The target is a DUF1684 domain-containing protein from the Terrabacteria group, possibly a single domain of it: MARTQESAVARWRRDKDRYFESSPDAPVEGPFAGLTYYPEDGAYAVEALLEPFDPPQTVWLTTSAGDAQPYRRYGRATFTLAGRTLQLTLFVPAHLASGEPERFFIPFRDATSGTETYGAGRYLEAGAATGGRVTLDFNYAYHPFCAYSARYRCPLPPAENHLGVPIRAGERLPDAPREG

The starting design was a 94-residue minibinder: MTEFEKDLKRAKEILAKRGLKLELSQQGLEVFPEGDEKGGAVPLHLPMGGQANIYRDKSEEEIREIIRERLKEDIGVDDPELVDLMTRMILYVR

The two are predicted to dock like this:
Amino acid sequence: MARTQESAVARWRRDKDRYFESSPDAPVEGPFAGLTYYPEDGAYAVEALLEPFDPPQTVWLTTSAGDAQPYRRYGRATFTLAGRTLQLTLFVPAHLASGEPERFFIPFRDATSGTETYGAGRYLEAGAATGGRVTLDFNYAYHPFCAYSARYRCPLPPAENHLGVPIRAGERLPDAPREG
Amino acid sequence: MTEFEKDLKRAKEILAKRGLKLELSQQGLEVFPEGDEKGGAVPLHLPMGGQANIYRDKSEEEIREIIRERLKEDIGVDDPELVDLMTRMILYVR
């Protein structure tokens, strides 16, 4: 069978399982049974129009440990998903102050949070904007390390990034085991 | 440029001479062979910030030794300048 049939998302997920299973830096202690994901869905890879704030503000995002970490509130990304127009604010760590950002941090909650996905929300990262647009591929959404251990300090999604719709893509909580 | 950014740029230059790429993500510093597509696991990943639990109660010298061992064991690099740069970056955002 040809190996070229594995998607980039599937390869990324397989490699991430390997990291969680074997790396000394991985957040899971004890036996690891693999991460759980929604099925890949190309509809959740969208192009967003990025409108930078002028000037961007430094804000302090509260973490899961109760302290706060500084980020530059960089701009607003507007996109369409399932016929709905949605917005997410993109952040850059405050220590990366120079030039155009190469990467954006997007902490978010959605209607799956606390039921199908980790209750405090999930993270998405995006690459540099091109032509005023940025790709948001929610198939790469992932649970913060604090979903696996309270020893981590994880920025919480600000209220502006609480989406009122379900984003059924990326990492999710495992289903309860069936009694057999 | 912040001091973090100067250190990051220099670390990228050192690693590039060895055919290695350095990227910074929310989860930390990731080092992998240039030309390879980055997957979910890379040969070296150094947690930073809120993901850097292992550094929380350690001295600068303890962190330096951890970084030295990780560079040597995971990617085969024994470079005191790179150790210093990565140690400073971790301390900057710890």

At one side of the site, the binder's first helix lay against the target loop running from H95 to S98. Binder residues 23 to 27 passed target R103, F105 and E125 and reached the aromatics Y142 and F145. Further along, the binder met a target helix carrying R11, D15 and Y19, and loops bearing D25, Y152 and R153. The binding effects and contacts described here come from predicted structures and were not measured. Each design was made from, and compared with, the best one so far, called the baseline.

The first design combined F4W and Q26F. Binder F4, in the first helix, had packed against target H95 and L96, while the loop residue Q26 had hydrogen-bonded to target Y71 and E125 and rested on F105. The pair was predicted to be strongly deleterious. No reliable binding pose emerged, so neither the added bulk nor the loss of the glutamine amide could be singled out.

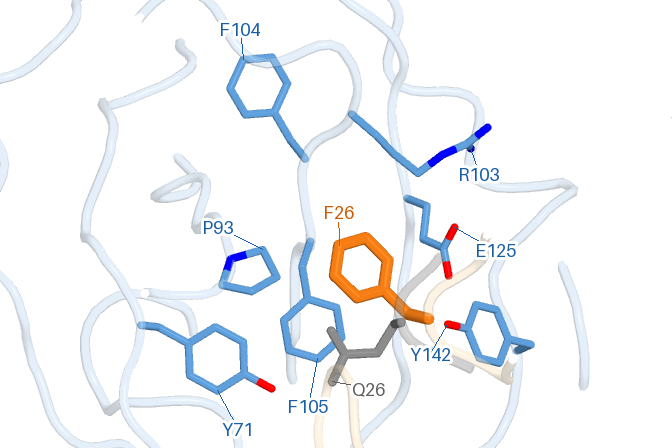
Q26F near target Y71, F105 and E125, with the old side chain in gray, the new one in orange and target residues in blue. These views use one predicted model apiece and draw its polar contacts as dashes; some don't hold up in repeat predictions, and the text doesn't count them.

T2I was tested with Q51Y. Near the binder's N-terminus, T2 had hydrogen-bonded to the backbone of target H95, and Q51, in a loop, had packed on target F145. This design scored far below the baseline, and the complex could not be modelled with confidence. Isoleucine lacks threonine's hydroxyl and tyrosine needs more room than glutamine, so either might have contributed.

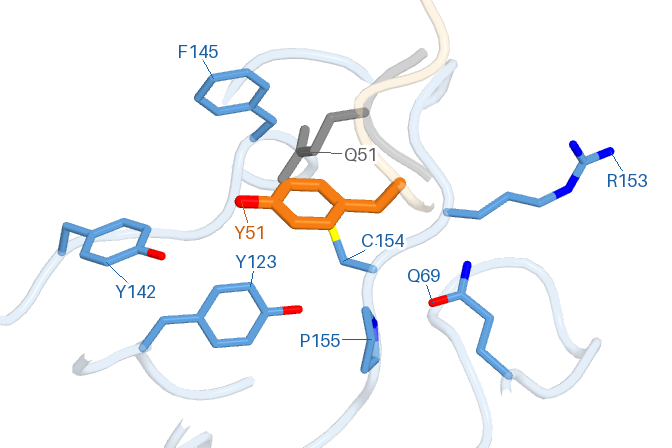
Q51Y beside target Y123, Y142, F145 and C154.

Another design paired F4L, at the contact with target H95 and L96, with E37A, in a loop where the glutamate had formed a salt bridge to target R11. Together they were predicted to weaken binding greatly. The binder's placement became uncertain, leaving the effects of a smaller hydrophobic side chain and a missing charge unresolved.

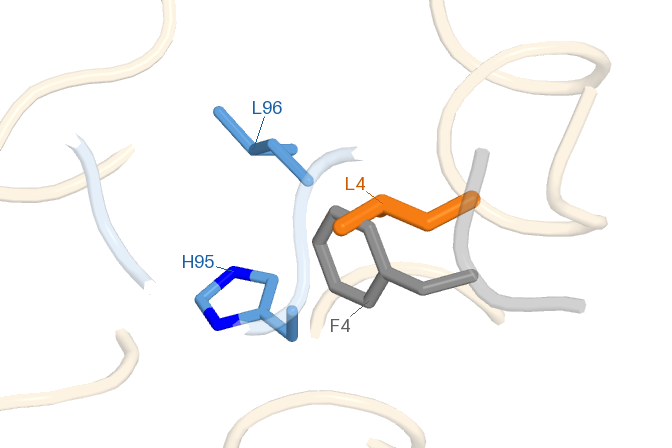
F4L with target H95 and L96.

S25M changed a binder loop serine that had packed against target R103. On its own, this substitution made a much poorer predicted binder, with no trustworthy pose to inspect. The position may have room only for a small side chain.

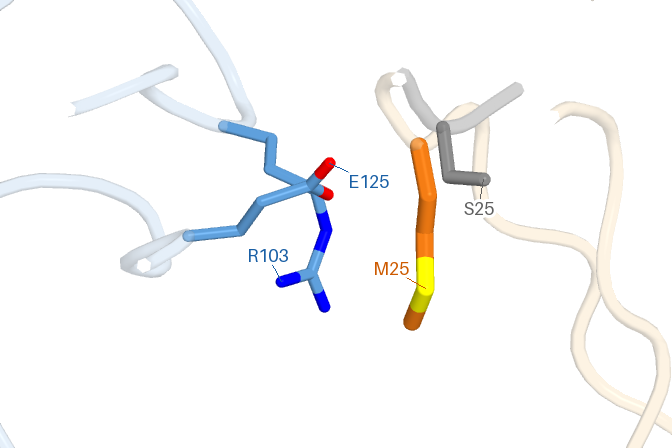
S25M between target R103 and E125.

In G40V, the original loop glycine had only grazed target W12, D15 and K16. The modelled interface deteriorated. Valine just brushed D15, and binder N53 lost its packing on target R151. These changes explain little, although a branched residue may have restricted a loop that relied on glycine's flexibility.

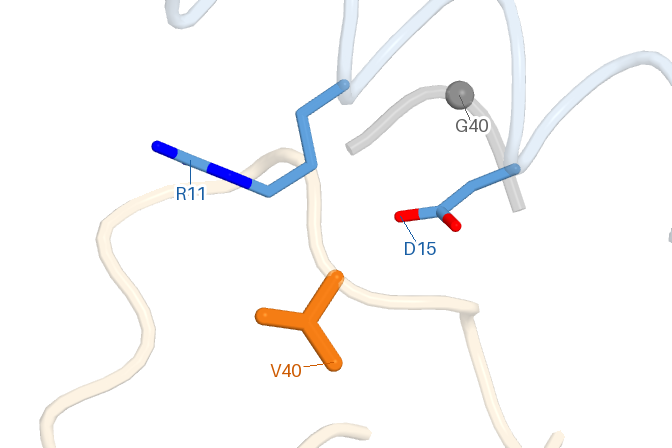
G40V near target R11 and D15, with the old binder laid onto the new pose.

P47N replaced a loop proline that had rested on target D25. The design scored far below the baseline. Asparagine hydrogen-bonded to D25 and packed on target F145, and neighboring binder residues gained contacts, while those to target R11, D15 and R151 were lost. The contacts do not account for so large a drop; proline's rigidity may have mattered more than extra hydrogen bonds.

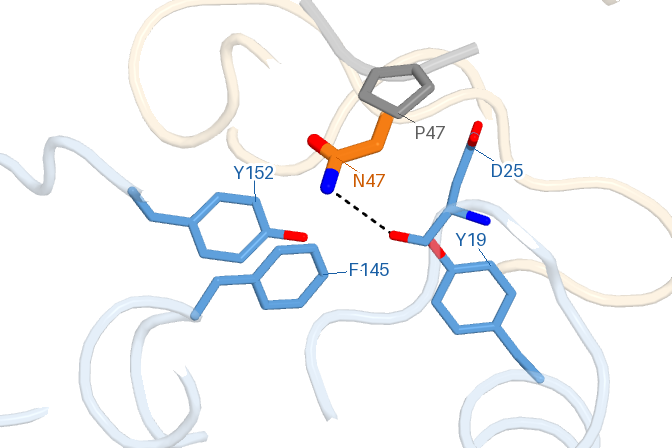
P47N among target Y19, D25, F145 and Y152.

E23R and H45R altered separate binder strands. E23 had formed a salt bridge with target R103, and H45 had hydrogen-bonded to and packed on target Y19. The combination was predicted to strengthen binding and became the baseline. R45 kept the packing on Y19 and formed a salt bridge with target D15, whereas R23 put a positive charge beside R103. Binder G50 gained a backbone hydrogen bond to target Q69, and the bridge from binder E37 to target R11 disappeared. Pairing with D15 was a plausible source of the gain, but this design could not separate the substitutions.

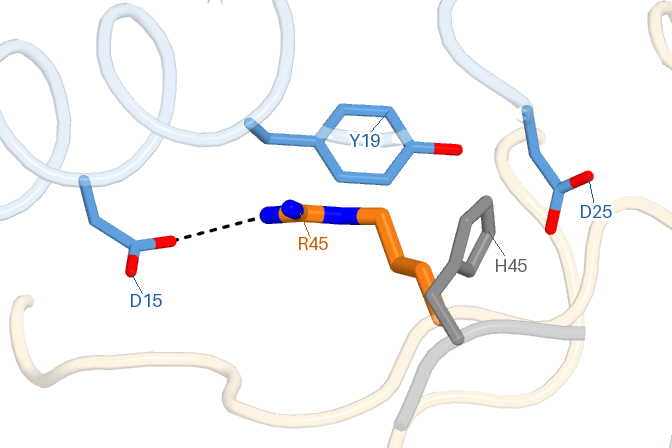
H45R with target D15, Y19 and D25.

A52G removed a methyl group that had packed on target F145 and Y152 from a binder loop. It was predicted to be neutral, and the baseline kept alanine. Glycine made only glancing contact with target Q69 and R153, while binder Y55 gained a hydrogen bond to target D25. The methyl's packing was apparently minor or easily compensated.

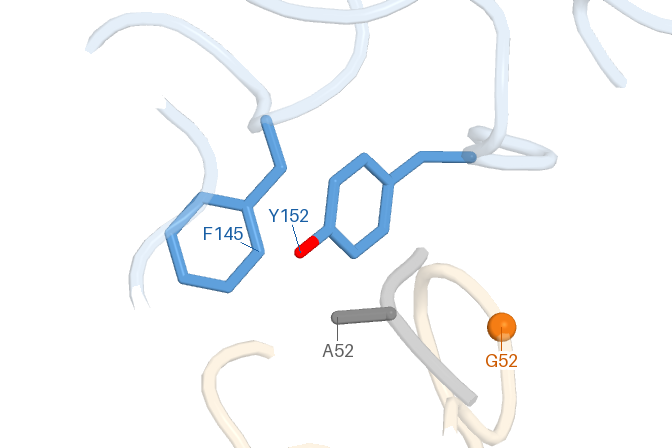
A52G next to target F145 and Y152.

The same alanine was changed in A52W, together with F4T at the contact with target H95 and L96. The modelled interface deteriorated sharply. W52 packed on target Y123, F145 and C154, but T4 held no lasting contact, and binder T2 and E5 lost interactions with the target's H95 to S98 loop. A loosened first helix would fit this result, though the tryptophan could also have been costly.

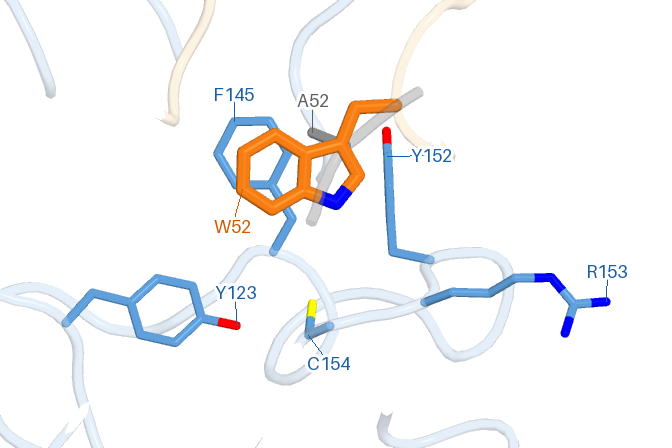
A52W among target Y123, F145, Y152 and C154.

Q26P came with G50L. Binder Q26 had hydrogen-bonded to target Y71 and, through its backbone, to E125; the backbone of binder G50 had bonded to target Q69. The result was a far poorer predicted binder. P26 packed on target F105, Y123 and E125, and L50 on R153, but those hydrogen bonds were gone. Proline has neither a backbone NH nor a polar side chain, and leucine cannot adopt all of glycine's conformations, so both were plausible causes.

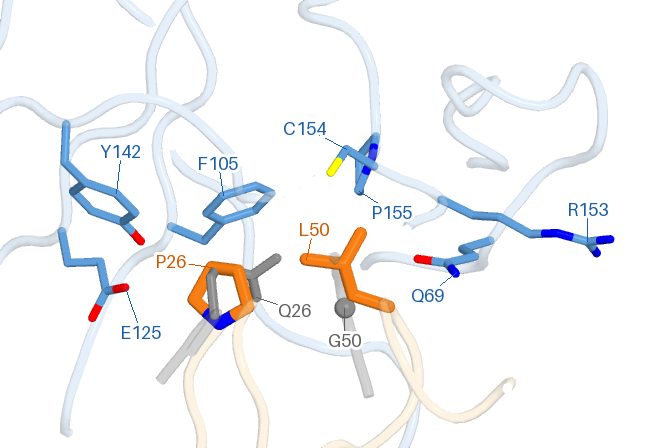
Q26P and G50L with target Q69, F105, E125 and R153.

Q26M and A52M placed methionines at the glutamine that bonded to target Y71 and E125 and the alanine that touched target F145 and Y152. This design scored below the baseline. M26 kept the backbone bond to E125 and extended its packing to target Y123 and P155, but lost the bond to Y71. M52 packed only on Y152. Added nonpolar contact may have been a poor trade for the glutamine amide, although M52's share was unknown.

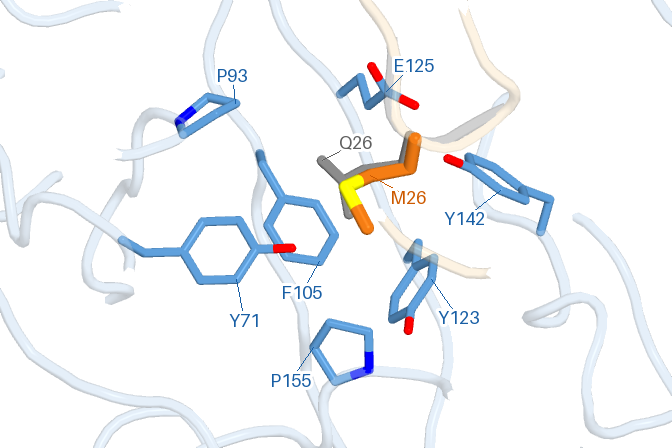
Q26M surrounded by target Y71, F105, Y123, E125 and P155.

Q27G removed a binder loop side chain that had lain against target Y142 and F145. Predicted binding was essentially unchanged, and the substitution was not retained. Glycine made no persistent contact, suggesting that glutamine had drawn little benefit from these aromatic rings.

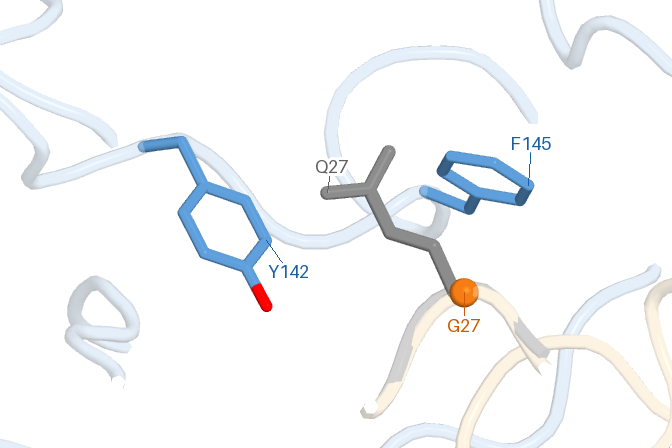
Q27G facing target Y142 and F145.

T2R and I54T changed the threonine bonded to the backbone of target H95 and a loop isoleucine that had packed on target D25. The pair was predicted to be deleterious. R2 found no stable partner, T54 packed on target Y152 instead, and binder A52 lost its packing on target F145 and Y152. Disruption at either end of the interface could have been responsible.

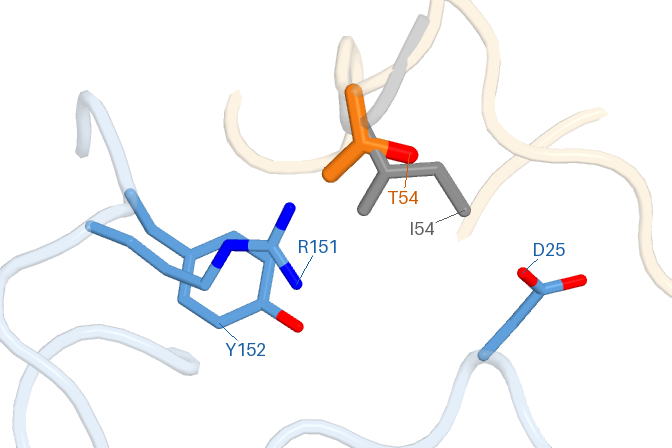
I54T near target D25, R151 and Y152.

Q27W returned to the glutamine lying on target Y142 and F145. The modelled interface improved, and this design became the baseline, with R23 and R45 carried along. Tryptophan kept both contacts, reached K16, Y19 and F20 on the target helix, and hydrogen-bonded to Y142. Its broad ring probably filled an aromatic pocket that neither glutamine nor glycine could span, while its indole NH offered a hydrogen-bond donor.

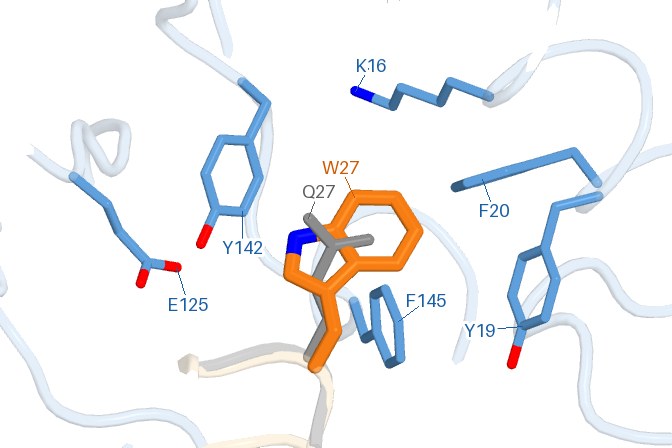
Q27W amid target K16, Y19, F20, Y142 and F145.

R45I replaced the strand arginine that had paired with target D15 and packed on Y19. The substitution was predicted to weaken binding greatly. Isoleucine still packed on Y19 but could not form the salt bridge, and binder Q51 lost contact with target P144. As histidine had also touched Y19 without bridging to D15, the charge pair was probably arginine's main advantage.

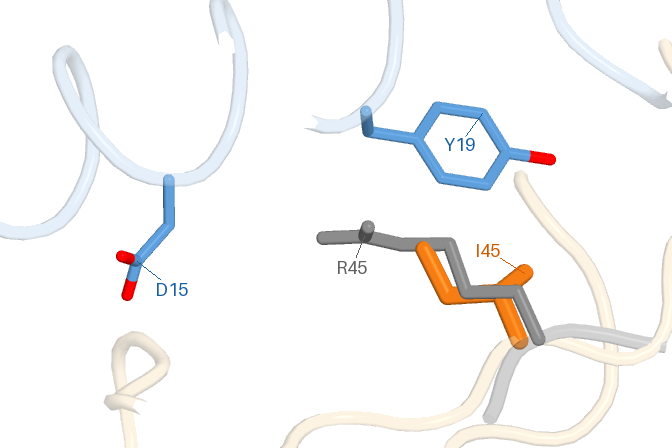
R45I opposite target D15 and Y19.

R23N changed the other introduced arginine, which had packed against target R103 despite their like charges. It gave a poorer predicted binder. Asparagine hardly reached R103, so a long side chain seemed to matter here, perhaps because arginines can stack on each other. Whether arginine was preferable to the original glutamate was not tested in isolation.

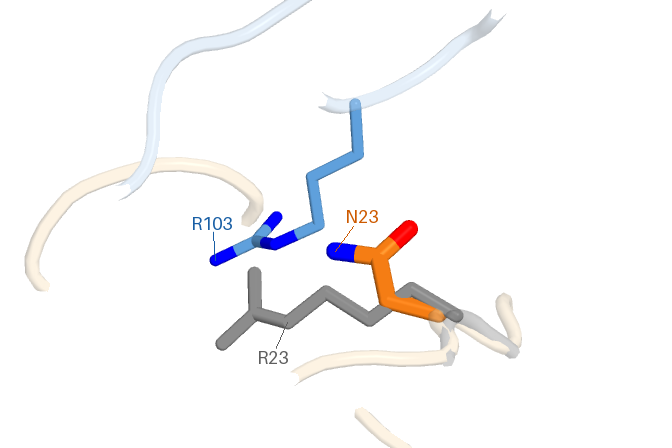
R23N beside target R103.

L24F was combined with R70D. Binder L24, in the first strand, had packed on target H95 and L96, while R70, in the second helix, by then only skimmed target D25. The design scored below the baseline. F24 added packing on target P93, D70 made no consistent contact, and binder Q51 lost touch with target P144. A crowded ring or an acid near D25 might have been unfavorable, but the contacts did not settle this.

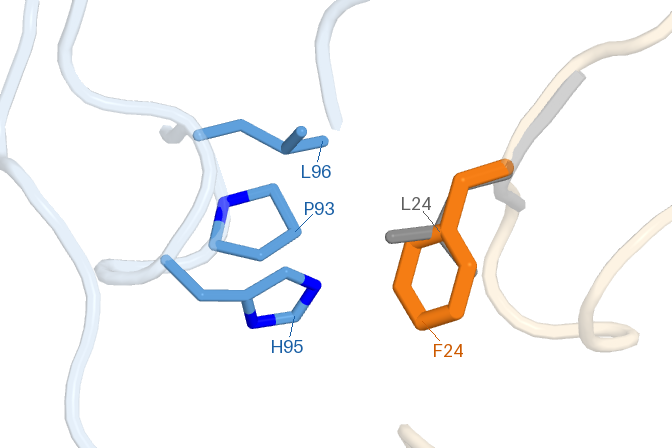
L24F against target P93, H95 and L96.

G50D gave a side chain to the loop glycine whose backbone had hydrogen-bonded to target Q69. It was predicted to be strongly deleterious. Aspartate bonded to Q69 and packed on target R153 and P155, but binder Q51 lost its packing on target Y123 and P144, and binder W27 lost its bond to target Y142. A side chain here probably displaced the loop, which would also fit the earlier design containing G50L.

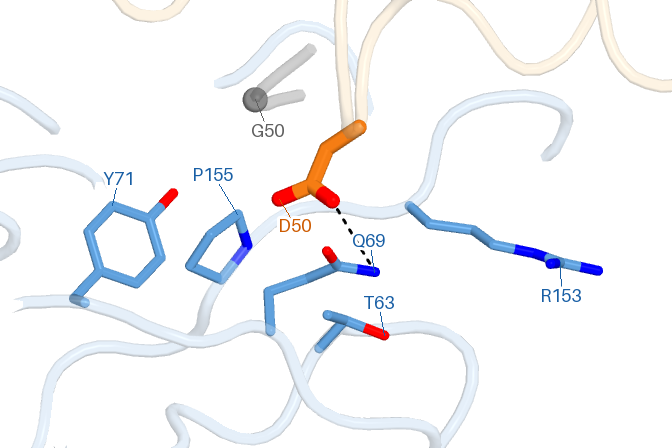
G50D near target Q69, Y71, R153 and P155.

The best design overall carried E23R, Q27W and H45R. It scored far above the starting design, with a confidently predicted interface: MTEFEKDLKRAKEILAKRGLKLRLSQWGLEVFPEGDEKGGAVPLRLPMGGQANIYRDKSEEEIREIIRERLKEDIGVDDPELVDLMTRMILYVR

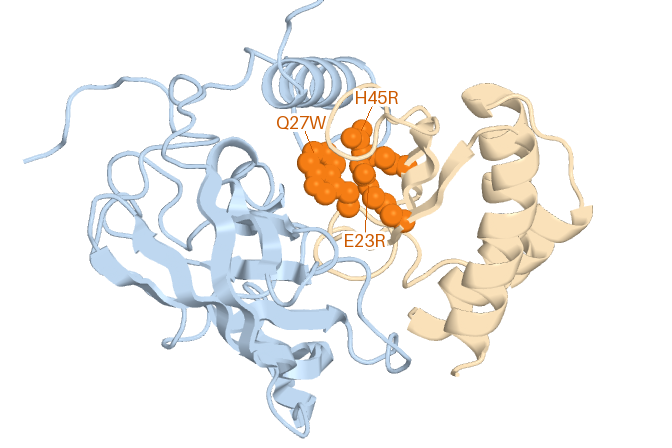
The whole final complex, with the target in pale blue, the binder in pale orange and side chains that differ from the start as orange spheres.

Against this target, the predictions most clearly favor a large aromatic at binder position 27, filling the pocket of target K16, Y19, F20, Y142 and F145, and an arginine at binder position 45, pairing with target D15 while lying on Y19. Beside target R103, they favor a long side chain at binder position 23 and the small serine over methionine at 25. They also favor keeping binder G40, P47 and G50, which probably shape the loops.

The rest of the modelled interface leans on binder F4 and L24 against target H95 and L96, T2 and E5 bonding to that same target loop, Q26 bonding to target Y71 and E125, and Q51 packing among target Y123, P144, F145 and C154. Keeping them is the cautious choice, although E5 was never varied and the others changed only in pairs. Position 52 tolerated glycine, whereas larger residues there appeared only in poorer predicted binders. The predictions argue against removing the charge at 45 and against adding contacts at the expense of loop glycines, the proline or established hydrogen bonds.